Client: The target is bacterial peptide deformylase: MKIVYYPHPSLRHAAKPLTHIDAEVRKQAEQMLELMYAHKGLGLAAPQVALPYRLLVMNFAGDPNQKDKECVAINPQLIEKKGGMIDASEGCLSFPDLYQKVRRAKTVVVRAYDLNGQLYEMTASDLPARLWQHEIDHLDGILYIDKMGPLGKIAARGMLKEFEQKYRRAQEKGDIATDADIERILQELEAKA

The starting minibinder is: MVLPNGDYYIREARTLTPAQFLEYYPVVMRLLSALDGADDRTARRVRRWFRRRRRRVLRRLAR

Structure prediction before any mutation:
Amino acid sequence: MKIVYYPHPSLRHAAKPLTHIDAEVRKQAEQMLELMYAHKGLGLAAPQVALPYRLLVMNFAGDPNQKDKECVAINPQLIEKKGGMIDASEGCLSFPDLYQKVRRAKTVVVRAYDLNGQLYEMTASDLPARLWQHEIDHLDGILYIDKMGPLGKIAARGMLKEFEQKYRRAQEKGDIATDADIERILQELEAKA
Amino acid sequence: MVLPNGDYYIREARTLTPAQFLEYYPVVMRLLSALDGADDRTARRVRRWFRRRRRRVLRRLAR
């Protein structure tokens, strides 16, 4: 399992709900947590590992030793946004070293299933709320770069071009599949969900 | 998601007016407080820098 980088097609592919939680889903969630912690992330979405599923992994403290802050979310739903909008800088593991101010709701109410198939509801504020909104956007093919203002877009232009060039060069070398092959693989994976 | 490194927050804060900094201060402090108890020296360093700057800004405005 590897993190995919912008502009990999999986990042724009709308994720499908999971209809069952089996041993493969449990294994994929564990591998995603390991990748998240290895890259010092607070959260990772299945599209970021080329899986077209509505599956998130998070740690609200960013600390593998604080298991009470660890969270797996299957088929998450954002029920409510409240407390106004807050601008703060965030990054994404699919965009190394790119940080942008993004406006997010201060408080959210989220509903999701855990790995045991148990429904839970969480009210979150500040960093946990920002994290939930960032990761749920991934499941809809929405990236934080879509939420930049005009000045942010100008400031990020060089790095985004560099990500695109690196990605296309890797495809030319055969290190990454063509976009068409990636899209076909994603469709095959969806059929198994 | 990942948070910016500590130098990023400090550079960002240096671009702000005193009034803008005072508005941003509680936002950054609340975000980084979620990392309390982790072995993350960067978050502690950034919060310390922000506290020192807030004290300086408030002293200047009190004159």
């Amino acid at each position: 399992m590897k993190i995919v980088y912008y502009p990999h097609p999986s990042l724009r592919h709308a994720a499908k709900p999971l209809t069952h939680i089996d041993a493969e889903v449990r294994k994929q969630a564990e591998q995603m947590l390991e990748l998240m912690y290895a890259h010092k992330g607070l959260g990772l979405a299945a599209p970021q590992v080329a899986l077209p599923y509505r599956l998130l992994v998070m740690n609200f403290a960013g600390d593998p030793n604080q298991k009470d802050k660890e969270c797996v979310a299957i088929n998450p739903q954002l029920i409510e946004k409240k407390g106004g909008m807050i601008d703060a800088s965030e990054g994404c593991l699919s965009f190394p070293d790119l940080y942008q101010k993004v406006r997010r709701a201060k408080t959210v109410v989220v509903r999701a299933y855990d790995l045991n198939g148990q429904l839970y509801e969480m009210t979150a504020s500040d960093l946990p709320a920002r994290l939930w909104q960032h990761e749920i956007d991934h499941l809809d093919g929405i990236l934080y770069i879509d939420k930049m203002g005009p000045l942010g877009k100008i400031a990020a232009r060089g790095m985004l071009k560099e990500f695109e060039q690196k990605y296309r060069r890797a495809q030319e070398k055969g290190d990454i599949a063509t976009d068409a092959d990636i899209e076909r693989i994603l469709q095959e994976l969806e059929a198994k969900a | 998601m990942v948070l910016p490194n500590g130098d990023y927050y400090i550079r960002e804060a240096r671009t702000l007016t005193p009034a803008q900094f005072l508005e941003y201060y509680p936002v950054v402090m609340r975000l980084l407080s979620a990392l309390d108890g982790a072995d993350d020296r960067t978050a502690r360093r950034v919060r310390r820098w922000f506290r020192r700057r807030r004290r300086r800004v408030l002293r200047r405005l009190a004159r």

Consultant: All structures here are computed, and their effects on binding are predicted rather than measured.

Client: What does the first trial, M1F/Y8T, do to the binder?

Consultant: It is predicted to be harmful. F1 keeps M1's backbone hydrogen bonds to target L42, G43 and E135, still lies against target E90, R130, L131 and H134, and adds L127. In the first helix, Y8 rests on target S89 and Y99, whereas the smaller T8 only grazes Y99. Binder A38 also loses target D63. The lost aromatic surface may matter, but neither swap is isolated, and the starting design remains the reference.

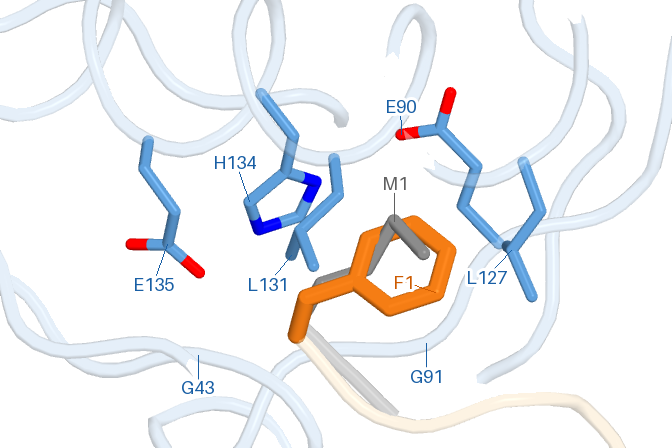
M1F near target G43, E90, L131, H134 and E135, with the old side chain gray, the new one orange and target residues blue. Here and below, any dashes link polar atoms that lie close in one sampled model; only those that persist from model to model count as bonds in the text.

Client: What about M1Q/Y8W/L31R/L35E?

Consultant: The calculation strongly disfavors it and finds no reliable binding position. In the reference, L31 and L35 of the second helix touch target L127 and A61. Placing charges against those nonpolar residues, while making position 1 polar, plausibly weakens the hydrophobic contact.

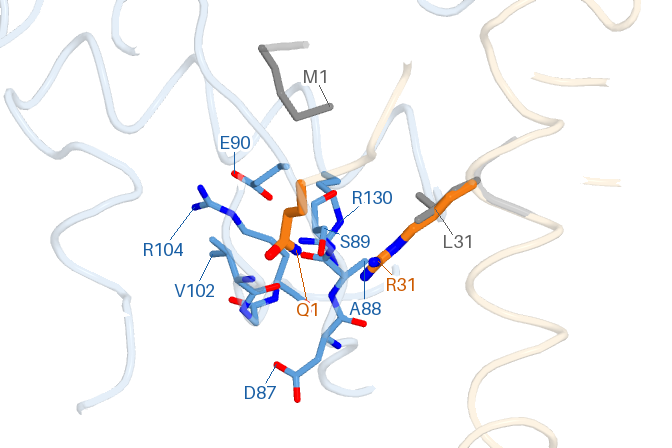
M1Q/L31R, overlaid on the reference pose, with target residues including E90 and R130.

Client: And V2L/P4M/N5M/E12T?

Consultant: This is expected to be a much weaker binder, with no dependable placement. In the reference, V2 sits against target G91, C92 and L93, P4 meets target S89 and Y99, N5 skims Y99, and E12 hydrogen-bonds to S89. Three swaps enlarge or loosen the N-terminal loop, which may spoil its fit.

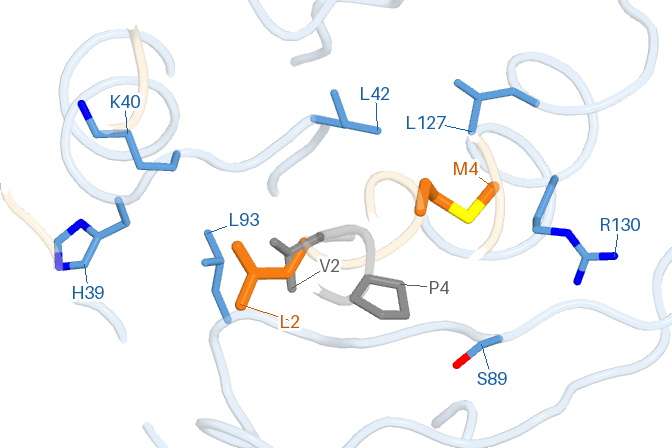
V2L/P4M with target L42, S89 and L93.

Client: How does P4L/L31V fare?

Consultant: It is disfavored by the calculation. The binder shifts: L4 keeps target Y99 but loses S89, and V31 leaves target L127 for D97 and Y99. New hydrogen bonds link binder Y9 and R30 to target D97 and G158, but binder Y8 loses its contacts and E12 its bond to S89. The new contacts apparently fail to replace the old.

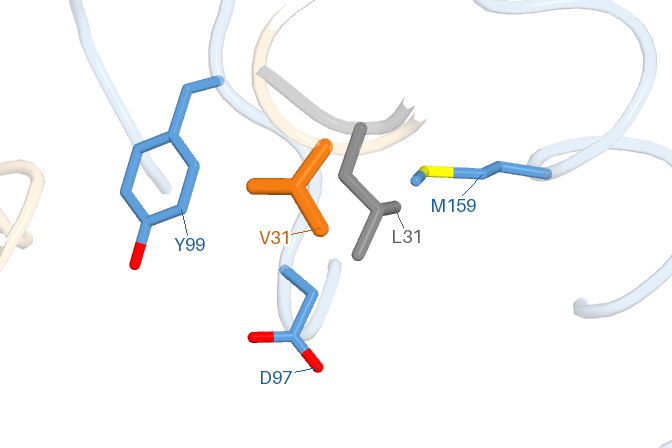
L31V, with the old binder overlaid on the new pose, near target D97, Y99 and M159.

Client: What happens with Y8W/E12N?

Consultant: The pair is predicted to be harmless but no better, so the reference stays. W8 covers target S89 and Y99 as tyrosine does. The shorter N12 loses the hydrogen bond to S89 and only brushes target K101. Either that bond is dispensable here or the larger ring compensates.

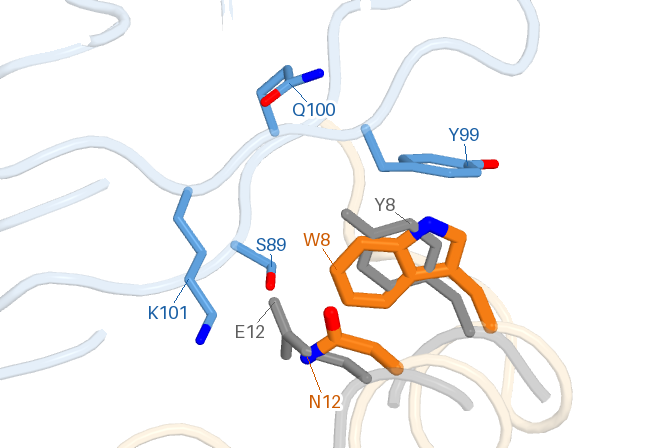
Y8W/E12N beside target S89, Y99 and K101.

Client: And N5Q/R30E?

Consultant: They are predicted to be very harmful, leaving the binder's position uncertain. N5 has little contact to lose, but R30 forms a salt bridge with target D126, close to the positive target K106. Glutamate could suit K106 but would face another acid in D126, a possible source of repulsion.

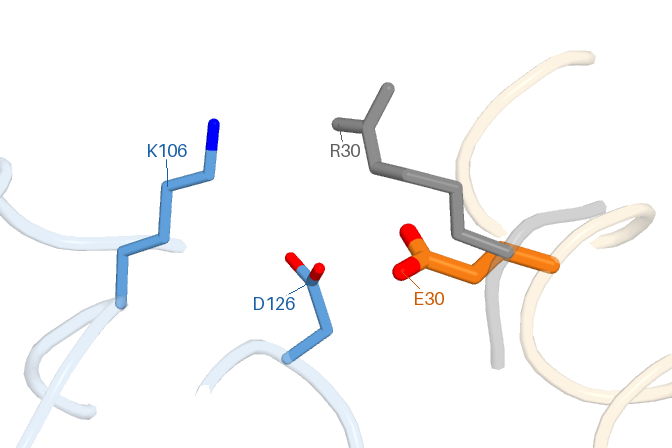
R30E with target K106 and D126.

Client: What comes of M1K/E12S?

Consultant: A far weaker binder is expected, and no convincing complex emerges. Since position 12 can lose its hydrogen bond in Y8W/E12N, suspicion falls on K1. It would put a charged side chain where methionine lies against target L131, H134 and the positive R130.

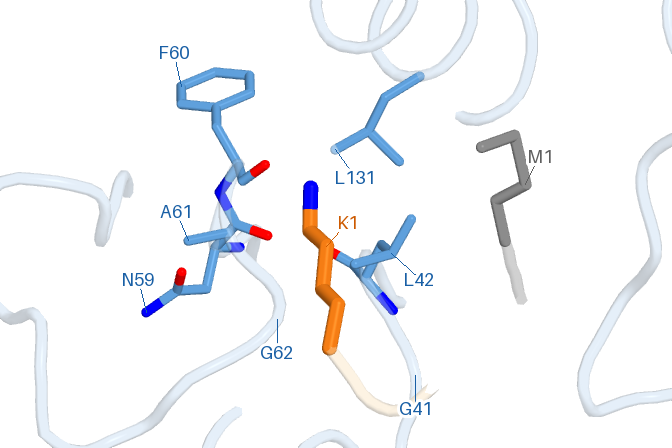
M1K, overlaid on the reference pose, with target L42, F60 and L131.

Client: How about V2A/A34L?

Consultant: The calculation heavily disfavors this pair and cannot place it reliably. A2 offers less surface than valine to target C92 and L93, while L34 adds bulk where alanine already touches target L127. A gap, crowding or both could be responsible.

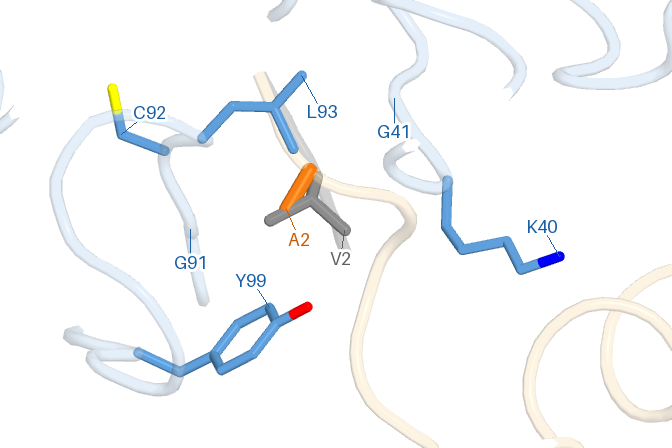
V2A beside target G91, C92 and L93.

Client: What do P4A/A38Q do?

Consultant: They are predicted to be severely harmful, with no trustworthy arrangement. A4 removes the proline ring that meets target S89 and Y99 and restrains the loop. Q38 lengthens a side chain that touches target D63. Greater loop flexibility is one possible explanation.

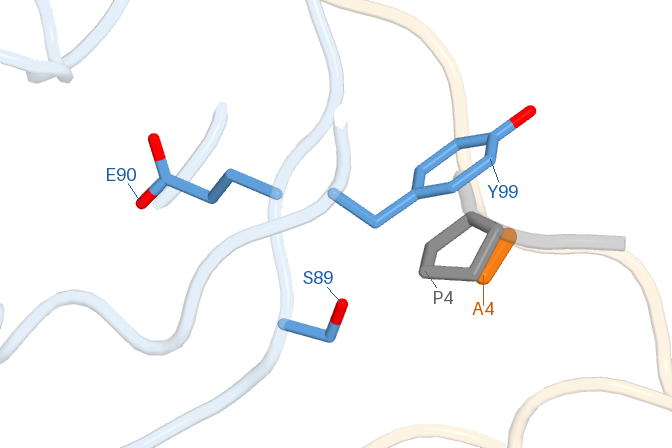
P4A near target S89, E90 and Y99.

Client: And R30Q/A34V?

Consultant: This is predicted to be helpful and becomes the reference. Q30 still touches target D126, giving up the salt bridge but also the like-charge encounter with target K106. V34 keeps the contact with target L127 using a larger nonpolar group. A neutral residue may suit that mixed-charge patch, though the contacts leave the gain partly unexplained: binder P4, L35 and A38 each lose one.

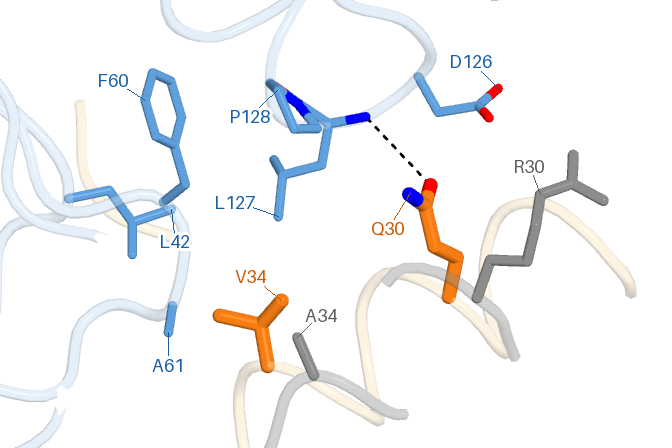
R30Q/A34V, with the old binder overlaid on the new pose, near target A61, D126 and L127.

Client: What is the result for V27L/T42N?

Consultant: It is expected to be a much stronger binder, and both swaps enter the reference. V27 touches only target I86, while the longer L27 also reaches D126 and L127. Binder Y9 gains a hydrogen bond to the backbone of target S89 and P4 regains contact with S89, although V34 leaves L127. Binder position 42, in the third helix, has no lasting contact either way, so better filling by leucine is the likelier cause.

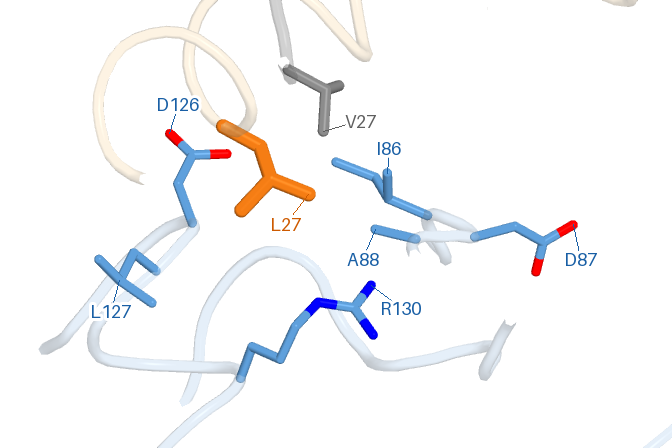
V27L among target I86, D126 and L127.

Client: What about E12P/E23D/P26R/Q30F?

Consultant: The set is strongly disfavored by the calculation, with no credible docking. In this reference, E12 hydrogen-bonds to both the side chain and backbone of target S89, and Q30 to the backbone of target L127. Neither replacement side chain can make those bonds, and proline may distort the first helix. Binder positions 23 and 26 have only glancing contacts.

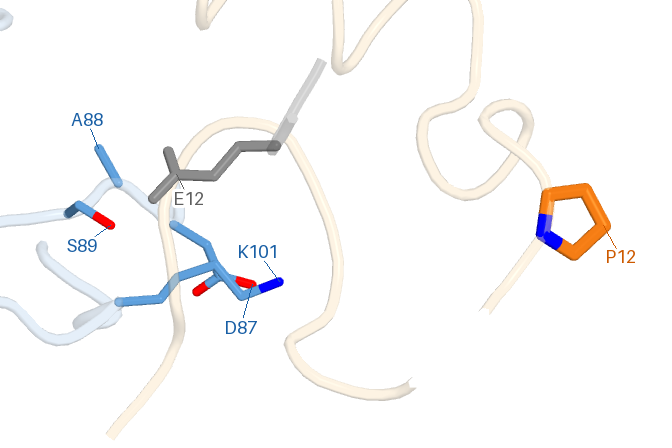
E12P, overlaid on the reference pose, with target A88, S89 and K101.

Client: And E12R/L27T?

Consultant: These are predicted to be very harmful, and the binding position is unresolved. R12 would put a positive charge where glutamate lies beside target K101. T27 is shorter and more polar than the leucine spanning target I86, D126 and L127. Either could contribute.

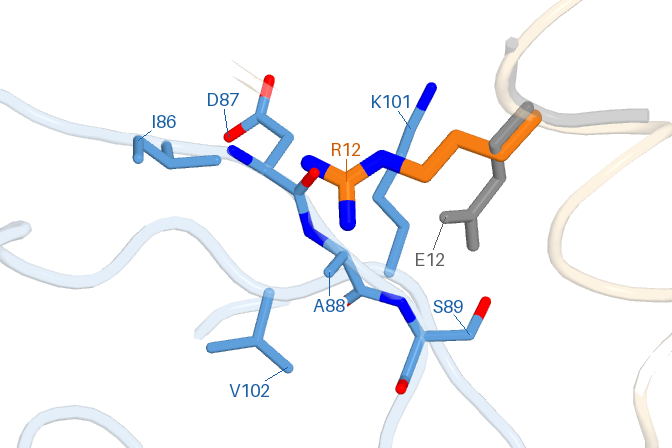
E12R, overlaid on the reference pose, near target A88, S89 and K101.

Client: How does V2A/L3F/Y24F/L27Q do?

Consultant: Much weaker binding is expected, without a reliable complex. A2 again trims the side chain beside target L93, and Q27 makes a hydrophobic contact polar. F3 adds bulk where leucine meets target L42, and F24 removes the hydroxyl from a ring touching target A88. Their effects cannot be separated.

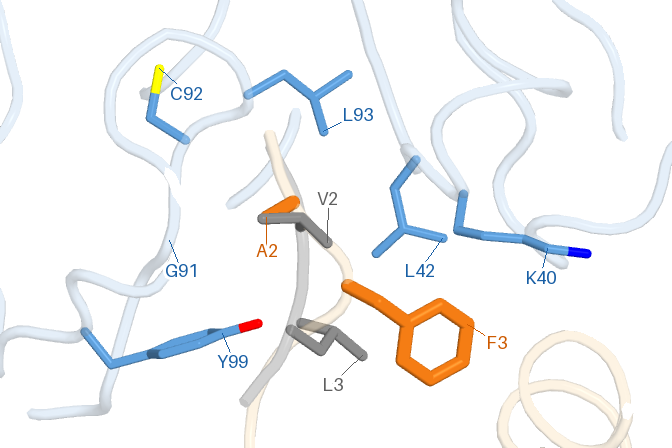
V2A/L3F with target L42, C92 and L93.

Client: What of M1S/L3Y/P26H/Q30Y?

Consultant: The calculation disfavors it by a wide margin and leaves its placement in doubt. Serine could not fill methionine's space beside target L131 and H134. Y3 and Y30 bring large rings to the contacts with target L42 and L127, the latter replacing a hydrogen-bonding amide. H26 alters a position that only skims target D126.

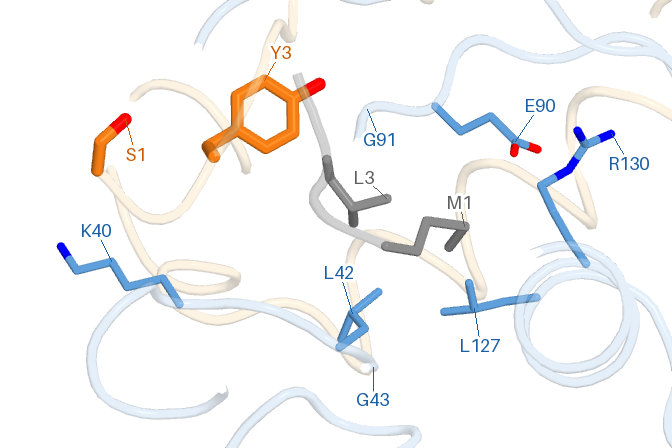
M1S/L3Y, overlaid on the reference pose, near target L42, G43, E90 and R130.

Client: And E23D/S33D/A38Q/D39G?

Consultant: This combination is favored by the calculation, and all four swaps join the reference. A38 has no steady contact by now, whereas Q38 hydrogen-bonds to the backbones of target K40 and G62. D23 still grazes target I86 and now also K106, while binder positions 33 and 39 make no lasting contact. Q38 is the most visible explanation, though it is not isolated. Its presence here also suggests that P4A is the problem in P4A/A38Q, allowing for the different background.

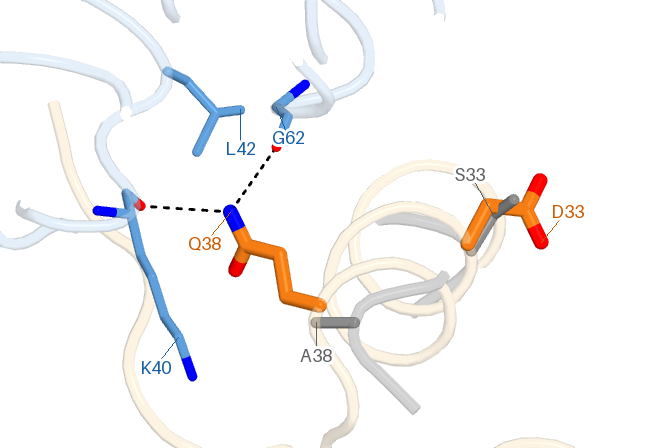
S33D/A38Q with target K40, L42 and G62.

Client: What happens with Y9R/L27A/Q30A/Q38V?

Consultant: It is predicted to be very harmful, so the reference stands. R9 loses tyrosine's hydrogen bond to target S89. A27 and A30 lose their hold on the target's D126 and L127 patch, and V38 touches target K40 and G62 without glutamine's hydrogen bonds. Binder Y8 gains a bond to S89, but E12 loses its bond to that residue's backbone. Weakening several attachment points together probably explains the drop.

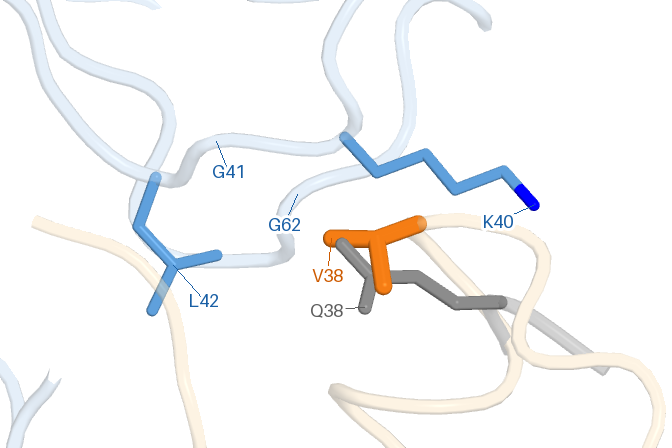
Q38V beside target K40, G41, L42 and G62.

Client: Which design is best overall?

Consultant: The one carrying E23D/V27L/R30Q/S33D/A34V/A38Q/D39G/T42N. It has a confidently modelled interface and is expected to be a much stronger binder than the start: MVLPNGDYYIREARTLTPAQFLDYYPLVMQLLDVLDGQGDRNARRVRRWFRRRRRRVLRRLAR

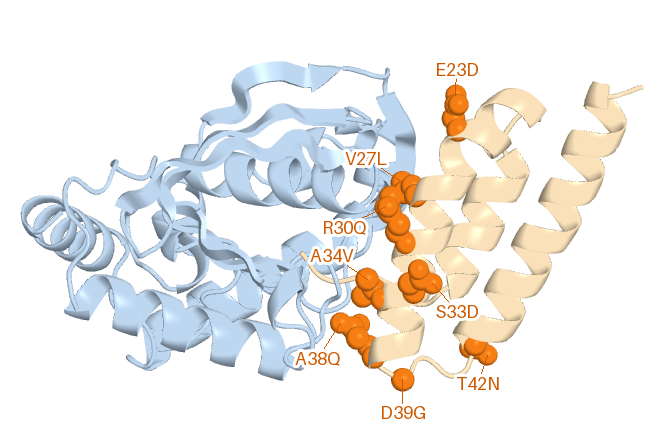
The whole final complex, with the target pale blue, the binder pale orange and side chains that differ from the start as orange spheres.

Client: So what does this target want from a binder?

Consultant: The predictions favor keeping the N-terminal loop: M1 against target L131 and H134, V2 against target C92 and L93, L3 on target L42, and P4 on target Y99. The first two residues also make backbone hydrogen bonds. In the first helix, they favor an aromatic residue at 8, with Y9 and E12 bonding to target S89.

Along the second helix, they favor Y24 against target A88, leucines at 27 and 31 around target L127, and a modest nonpolar V34, which ends up against target L42 and A61. Neutral glutamines at 30 and 38 reach backbone groups of target L127, K40 and G62.

They argue against polar or charged residues at binder positions 1, 27 and 31, resizing V2, replacing P4, and acidic or aromatic side chains at 30. Every trial combines swaps, so these preferences for individual positions remain inferences.